The surface this nanobody covers is a patch of β-strands and adjoining loops on the small subunit of NAD(P)H nitrite reductase from Mycobacteriales, mixing exposed backbone with aromatic, aliphatic and charged side chains. All structures and binding outcomes here are computed, and none is measured.

Target: MSVIDAQIAKLDSERLEWTSACPLSHLIPGRGVAVLLRGGEQVALFLLEDGTLRAVGNFDPYGRASVMSRGLVGDRDGEPIVVSPLLKQAFSLVDGRALDDESVSLPVYEIRVWAGVVQVHSTIRAVESVS

Starting nanobody: ELQLVESGGGLVQAGGSLTVSCAASGFTFSTSQLGWSRQAPGKERELVAGISDAGFTFRADTVKGRFTISRDNAKNTLYLQMNSLKPEDTAMYYCARQEGGYGTTNSKIYWGQGTQVTVSG

A model of the two together, with the target as the first chain:
């Protein structure tokens, strides 16, 4: 009981910050970069040609590998997408959904630039009480 | 006219504490994203700490546990409390305001003139 409560309190205190990922100068339009967030999540960051920033999970659920940052960036009807390098599945960079199977999606992360540094708001895993 | 004026820098012994301030005018302070950067001689400017309009903060790993950023919206003033100072913290400290940058590289940063912090010992 008390051990689980202590774990929840530790995770809650770690939810309060934007995580610095990389300098903006490391991003190249049309290419992805993989970063490891505090808490262990690996995120793929994308800079689009129009200056838009997107962040999705780096794990490809079809290929079962963390490779989305190496995917090909494109669009479908104006919506930005990324295509996995392994099995060619396409995912929306807006909401993370797989284009051919709406039951599958990548997690989506908030992303910003702050004084030349790209930051991601980490997804907080809810460690609910097991009661 | 936008102005960011830093003050409170000076010479301090290693292990000591110092608070620097940034008086701001010419923009809506309470809805602004604000921060502190520093530049040591011969080095690139380094982001030290930031605070959002919603009050969420971040700090560089090199200052975590030692520096605290805060804002006083009634006085249009940004603060950086620096504790356990080290010689490596010696730098010019700059106040910054950022417009934009959420989900986009379209942003603009306004810098103050800086205040010198020197840590001896």
């Amino acid at each position: 009981m008390s051990v689980i409560d202590a774990q929840i309190a530790k995770l809650d205190s770690e939810r309060l910050e934007w995580t610095s990922a990389c300098p903006l100068s490391h991003l190249i339009p049309g290419r992805g970069v993989a970063v490891l967030l505090r808490g262990g999540e690996q995120v793929a960051l994308f800079l689009l040609e129009d200056g838009t920033l997107r962040a999705v999970g780096n794990f490809d659920p079809y290929g079962r590998a963390s490779v989305m940052s190496r995917g090909l960036v494109g669009d479908r009807d104006g919506e930005p997408i990324v295509v996995s390098p392994l099995l060619k599945q396409a995912f929306s960079l807006v909401d993370g959904r797989a284009l051919d199977d709406e039951s599958v999606s990548l997690p989506v992360y908030e992303i910003r630039v702050w004084a030349g540094v790209v930051q991601v708001h980490s997804t907080i895993r809810a460690v609910e009480s097991v009661s | 006219e936008l102005q960011l004026v830093e003050s409170g820098g000076g010479l301090v012994q290693a292990g000591g504490s110092l608070t620097v301030s940034c008086a701001a005018s010419g923009f809506t302070f309470s809805t602004s994203q604000l921060g502190w950067s520093r530049q040591a001689p011969g080095k690139e400017r380094e982001l030290v700490a930031g605070i959002s309009d919603a009050g969420f903060t971040f700090r560089a790993d090199t200052v975590k546990g030692r520096f605290t950023i805060s804002r006083d919206n009634a006085k249009n003033t940004l603060y950086l409390q620096m504790n356990s100072l080290k010689p490596e913290d010696t730098a010019m400290y700059y106040c910054a305001r950022q417009e934009g940058g959420y989900g986009t590289t379209n942003s603009k940063i306004y810098w103050g003139q800086g205040t010198q912090v020197t840590v001896s010992g």

Numbering is sequential along each chain, and residues belong to the binder unless marked as the target's. At the start, CDR3 runs along target G51, L53 and I111 to A115, while Q33, L47, F58 and Q98 gather around target W114. Each design is made from, and compared with, the best so far, called the parent sequence.

The L34→S variant is predicted to lose affinity. L34, in CDR1, only grazes target W114, yet with serine the binder cannot be placed reliably. This position usually faces the nanobody core, so a small polar group may undermine the fold. Leucine stays.

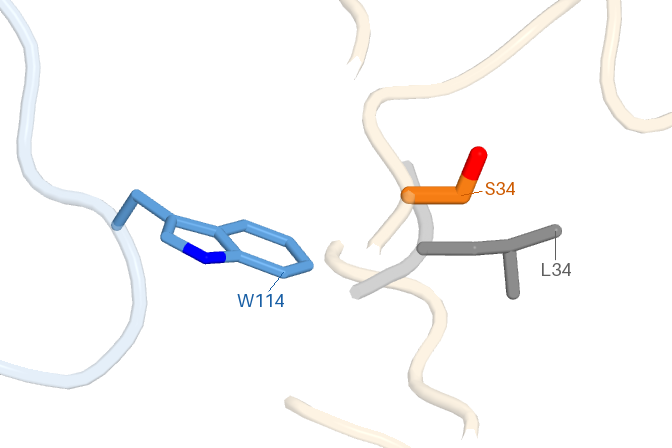
L34→S beside target W114, with the old side chain gray, the new one orange and the target blue. Each close-up shows one of several predicted models, with close polar atoms joined by dashes; the text goes by what most predictions agree on, which may be fewer bonds.

Variant L34→P/S52→G/G100→R/T104→H is modelled as a compromised binder. In the parent sequence, the first three residues brush target W114, R112 and V113 respectively, and CDR3's T104 hydrogen-bonds to the backbone of target G51. No dependable complex emerges. Proline could disturb the fold, but the four effects cannot be separated, and all are dropped.

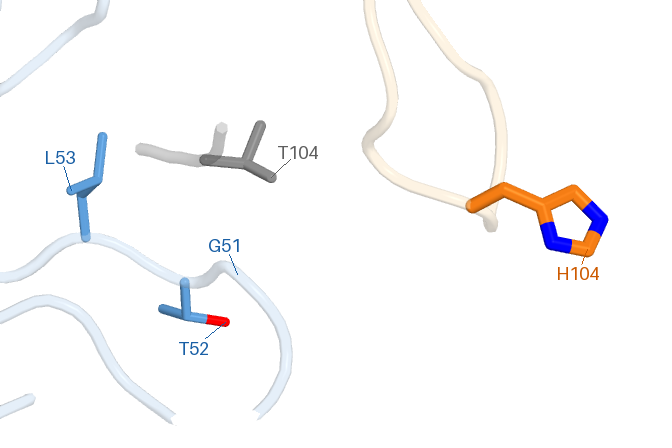
T104→H overlaid on the parent pose, with target G51, T52 and L53.

G101→P is computed to be affinity-lowering. G101, in CDR3, makes a backbone hydrogen bond with target V113, and the variant has no well-defined binding mode. Proline lacks an amide hydrogen and restricts the backbone, either of which could spoil that pairing.

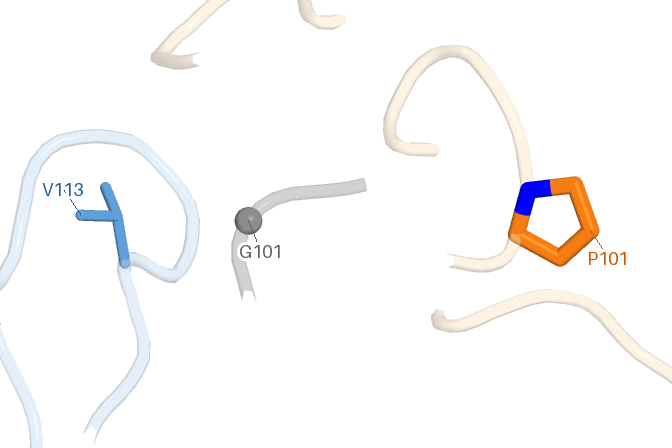
G101→P overlaid on the parent pose, with target V113.

Carrying S107→Y, the nanobody is expected to bind more strongly. The CDR3 serine has no lasting contact, whereas tyrosine lies against target V113 and A115 and hydrogen-bonds to the backbone of target G116. A ring with a polar tip seems well suited to small hydrophobic groups beside exposed backbone. Y107 joins the parent sequence.

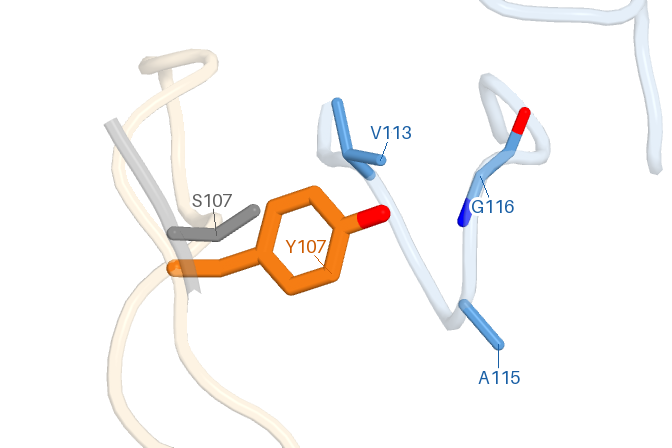
S107→Y with target V113, A115 and G116.

Against the target, G101→V makes for a far worse predicted binder. Where glycine pairs with the backbone of target V113, valine yields no trustworthy placement. It keeps the amide hydrogen that proline lacks, so crowding, or backbone angles that suit only glycine, would better explain both results.

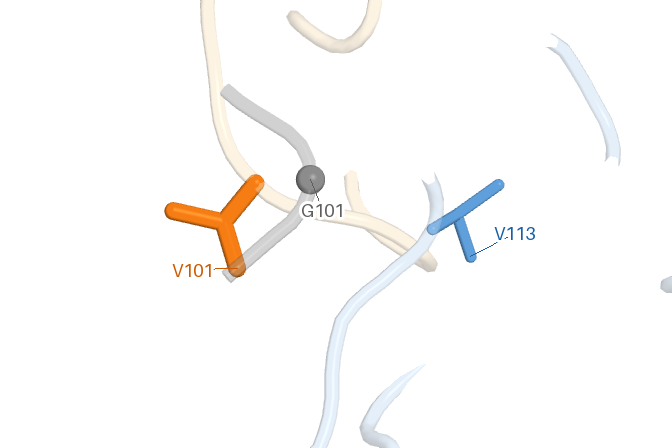
G101→V overlaid on the parent pose, with target V113.

In terms of predicted binding, A54→R is neither a gain nor a loss. Neither side chain holds a contact from this CDR2 position, suggesting that the added charge sits in solvent. L47 slips off target A115 and F56 off target L16 at no evident cost. The parent sequence keeps alanine.

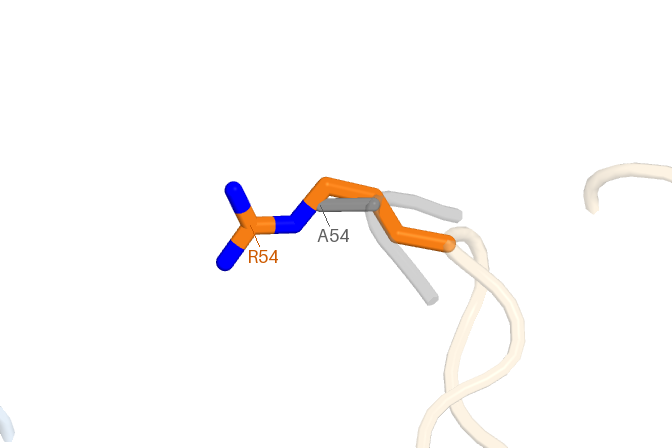
A54→R, with no target residue near enough to draw.

The F56→Y variant is expected to keep about the same affinity. CDR2's F56 rests on target L16, while tyrosine finds no stable partner, and L47 again leaves target A115. These contacts appear to contribute little, and the substitution is not carried forward.

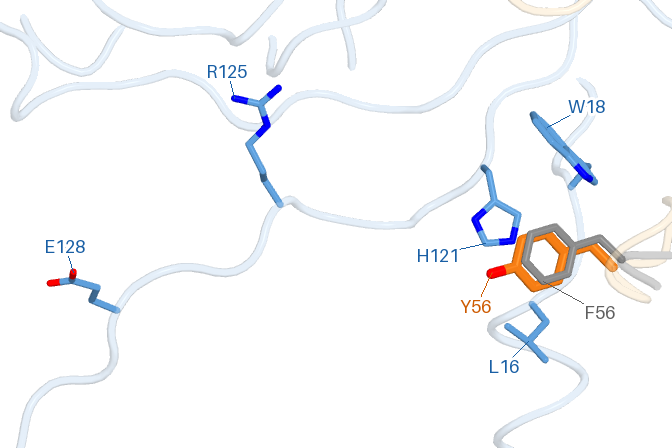
F56→Y with target L16, W18, H121, R125 and E128.

Variant G103→V behaves in the prediction as a weakened binder. Valine preserves this CDR3 position's backbone hydrogen bonds with target L53 and I111, but neighboring Y102 loses its hydrogen bond to target R112. Branching so near the backbone may shift the loop without adding useful packing.

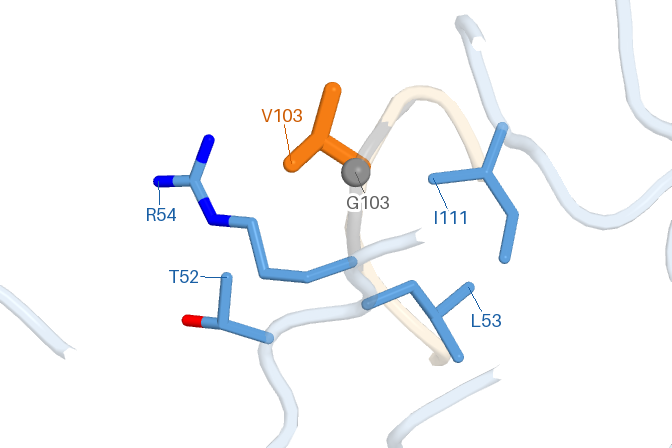
G103→V with target T52, L53, R54 and I111.

Variant F56→N/T57→H/Q98→G/G103→L is computed to lower affinity sharply. Beforehand, F56 touches target L16, T57 pairs with the backbone of target W18, and G103 pairs with target L53 and I111. CDR3's Q98 leans on target W114 and hydrogen-bonds to the backbone of target V113 and A115. Afterward, no credible complex forms. Removing that glutamine is a plausible cause, though nothing isolates it.

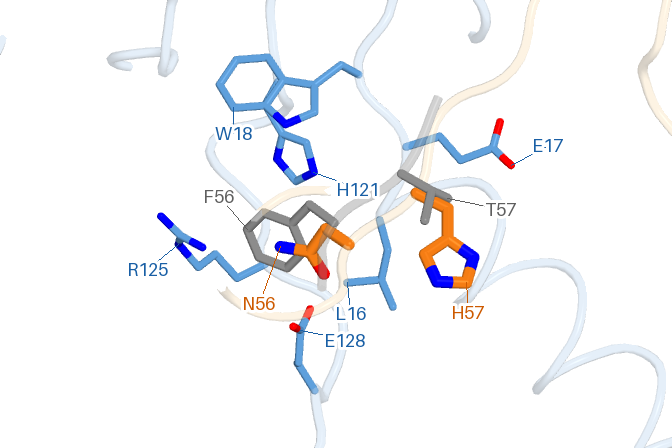
F56→N/T57→H overlaid on the parent pose, with target L16, E17, W18 and H121 among those drawn.

With G103→Y, the binder is predicted to be stronger than the parent sequence. Tyrosine keeps the backbone bonds to target L53 and I111, settles against target R54, E110 and I111, and hydrogen-bonds to target E110, although T105 gives up a bond to target G51. Unlike valine, it branches farther out, which presumably lets the ring reach the nonpolar stems of those charged side chains. Y103 is retained.

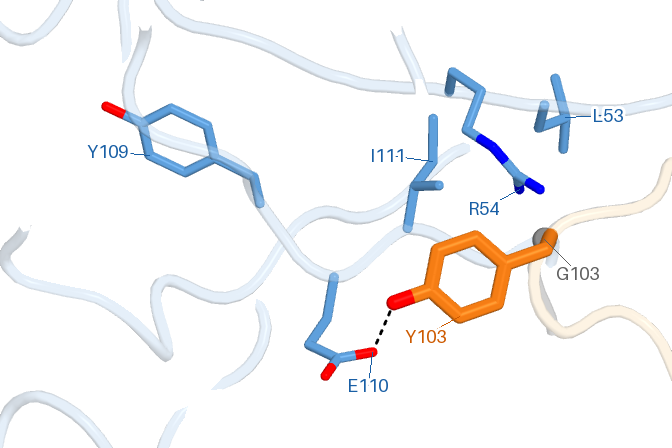
G103→Y with target L53, R54, Y109, E110 and I111.

G100→F makes for a worse binder in the model and is set aside. Both residues only skim target V113, so the contacts do not explain the loss. CDR3 may need glycine's flexibility here.

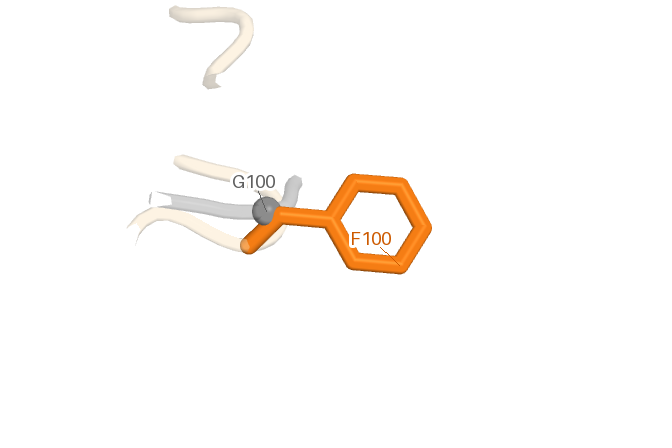
G100→F, with no target residue near enough to draw.

For predicted binding, S52→A/F56→S is an improvement. In CDR2, position 52 goes from grazing target W18 and R112 to grazing only the arginine. F56, by now lying against target L16, W18 and H121, becomes a serine that keeps the leucine contact and hydrogen-bonds to the tryptophan. Framework K64 gains a salt bridge with target E17, while Y103 loses its bond to target E110. A less bulky CDR2 may seat better, but neither substitution can claim the credit alone. Both are kept.

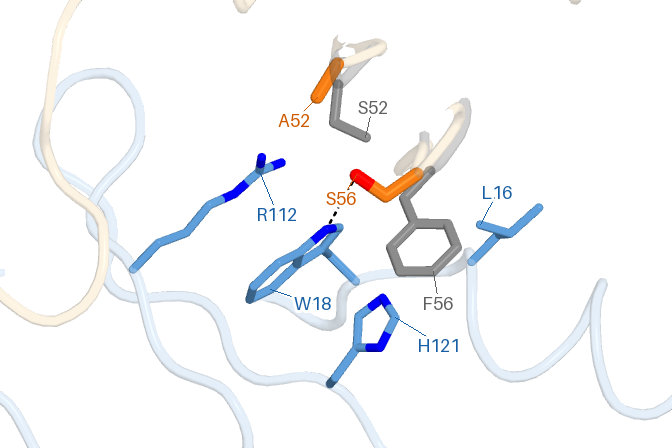
S52→A/F56→S with target L16, W18, R112 and H121.

The F58→S/G101→L variant is predicted to lose a great deal of affinity. CDR2's F58 sits against target W18, W114 and Q119, and G101 pairs with target V113. With both replaced, the binder's placement becomes uncertain. This fits the earlier trouble at 101, although losing the aromatic ring could also matter.

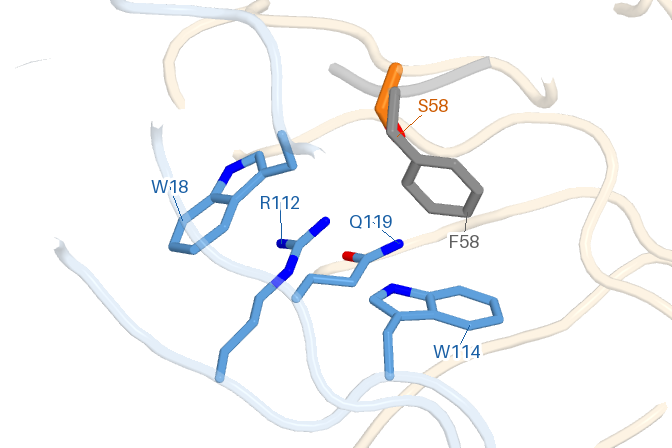
F58→S overlaid on the parent pose, with target W18, R112, W114 and Q119.

Variant G101→K/Y107→T is modelled as a severely compromised binder, with no reliable bound arrangement. Lysine replaces the glycine paired with target V113, and threonine is probably too short to copy Y107's contacts with target V113 and G116. Earlier single substitutions suggest that both changes could hurt.

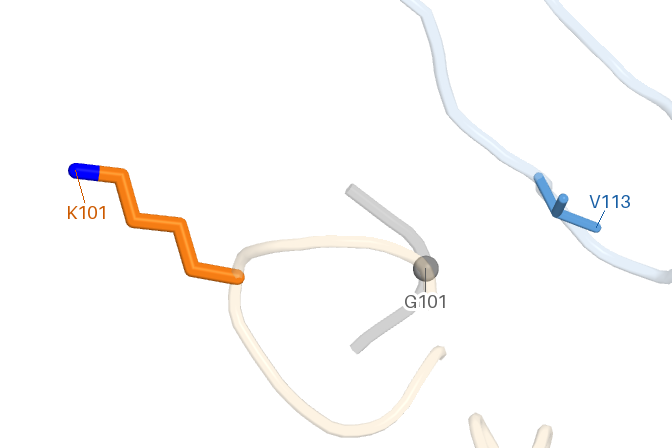
G101→K overlaid on the parent pose, with target V113.

Variant L34→V/A52→F/A54→L/T105→I is computed to be affinity-enhancing. V34, still hydrophobic, grazes target W114 as leucine does, and position 54 remains without a steady partner. F52 spreads across target W18, R112 and W114, where alanine hardly reaches. In CDR3, I105 keeps threonine's backbone bond to target G51 and its packing with target L24 and L53, and adds packing with target L47 and G51.

Elsewhere, Y102 switches its hydrogen bond from target R112 to E110, T104 regains its bond to target G51, and F58 leaves target W114. Better filling of two largely nonpolar patches is a reasonable explanation, and all four substitutions enter the parent sequence together.

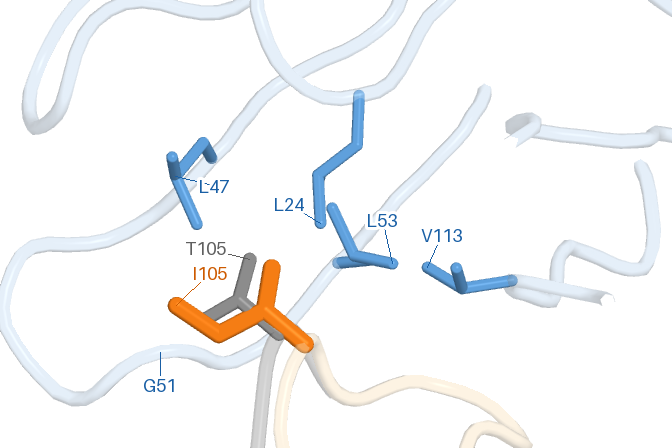
T105→I with target L24, L47, G51, L53 and V113.

Carrying G55→L/T104→N, the nanobody is expected to bind more weakly. CDR2's G55 has no stable contact, and leucine merely brushes target L16. Asparagine trades T104's hydrogen bond to target G51 for glancing contacts with target D50 to L53 and V113, while Y107 picks up target A115 again. The lost bond or the lost glycine flexibility could be responsible, and neither substitution is kept.

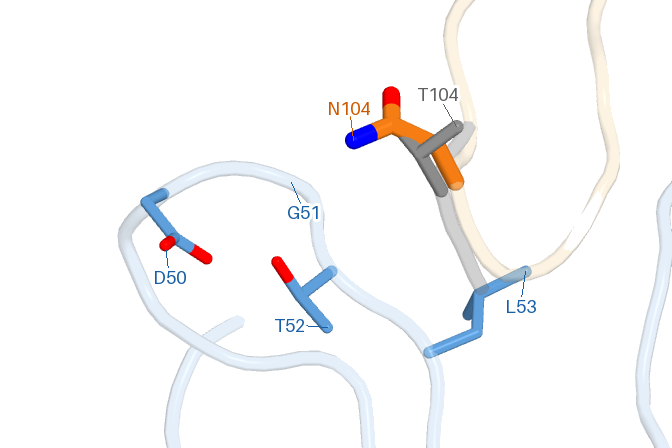
T104→N with target D50, G51, T52 and L53.

Against the target, F52→Q makes for a much worse predicted binder. The ring's contacts with target W18, R112 and W114 shrink to a light touch on the arginine, and A96 also comes off target W114. Glutamine presumably cannot replace a flat aromatic face among two tryptophans and an arginine. This single substitution supports a role for F52 in the earlier combined gain.

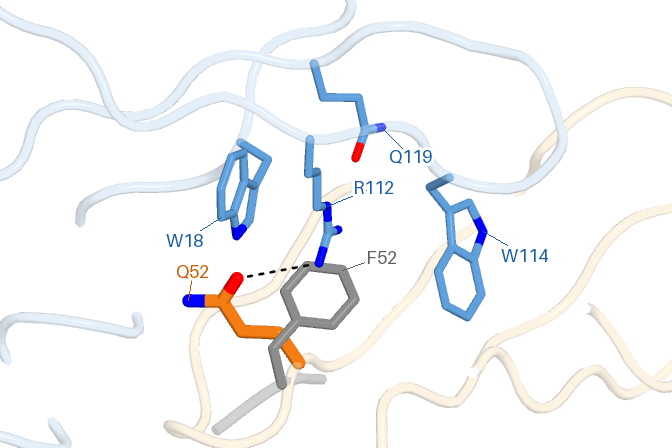
F52→Q with target W18, R112, W114 and Q119.

The best design overall carries L34→V/S52→F/A54→L/F56→S/G103→Y/T105→I/S107→Y. It is predicted to bind far better than the start, and its interface is modelled with confidence.

Best sequence: ELQLVESGGGLVQAGGSLTVSCAASGFTFSTSQVGWSRQAPGKERELVAGIFDLGSTFRADTVKGRFTISRDNAKNTLYLQMNSLKPEDTAMYYCARQEGGYYTINYKIYWGQGTQVTVSG

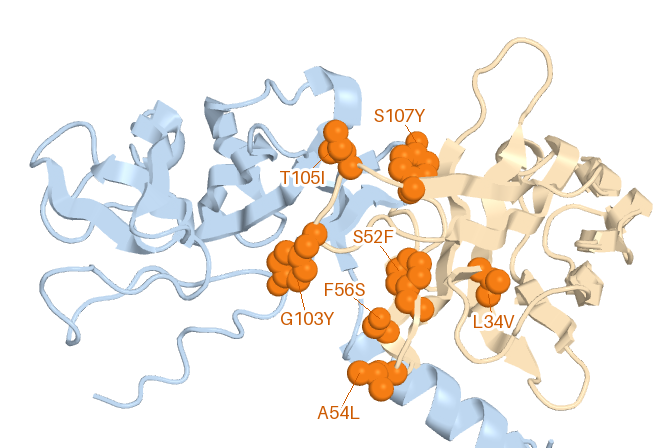
The whole final complex, with the target pale blue, the binder pale orange and side chains that differ from the start as orange spheres.

On this target, the predictions favor backbone pairing reinforced by well-placed side chains. Binder positions 101, 103 and 105 pair with the main chain around target G51, L53, I111 and V113, while T57 pairs with target L16 and W18. The preferred side chains are an aromatic at 52 for the target's tryptophans, tyrosine at 103 to reach target R54 and I111, and tyrosine at 107 for target V113 and G116. A hydrophobic residue at 105 and a small polar one at 56 also look favorable, though only tested in combination. Q98, T104 and F58 are worth preserving on similarly indirect evidence, and the final model's salt bridges, from R59 to target E17 and D61 to target R38, are untested.

Position 54 appears tolerant. The predictions argue against replacing G101 above all, and also against a bulky ring at 100, valine at 103, glutamine at 52 or a small polar residue at 34.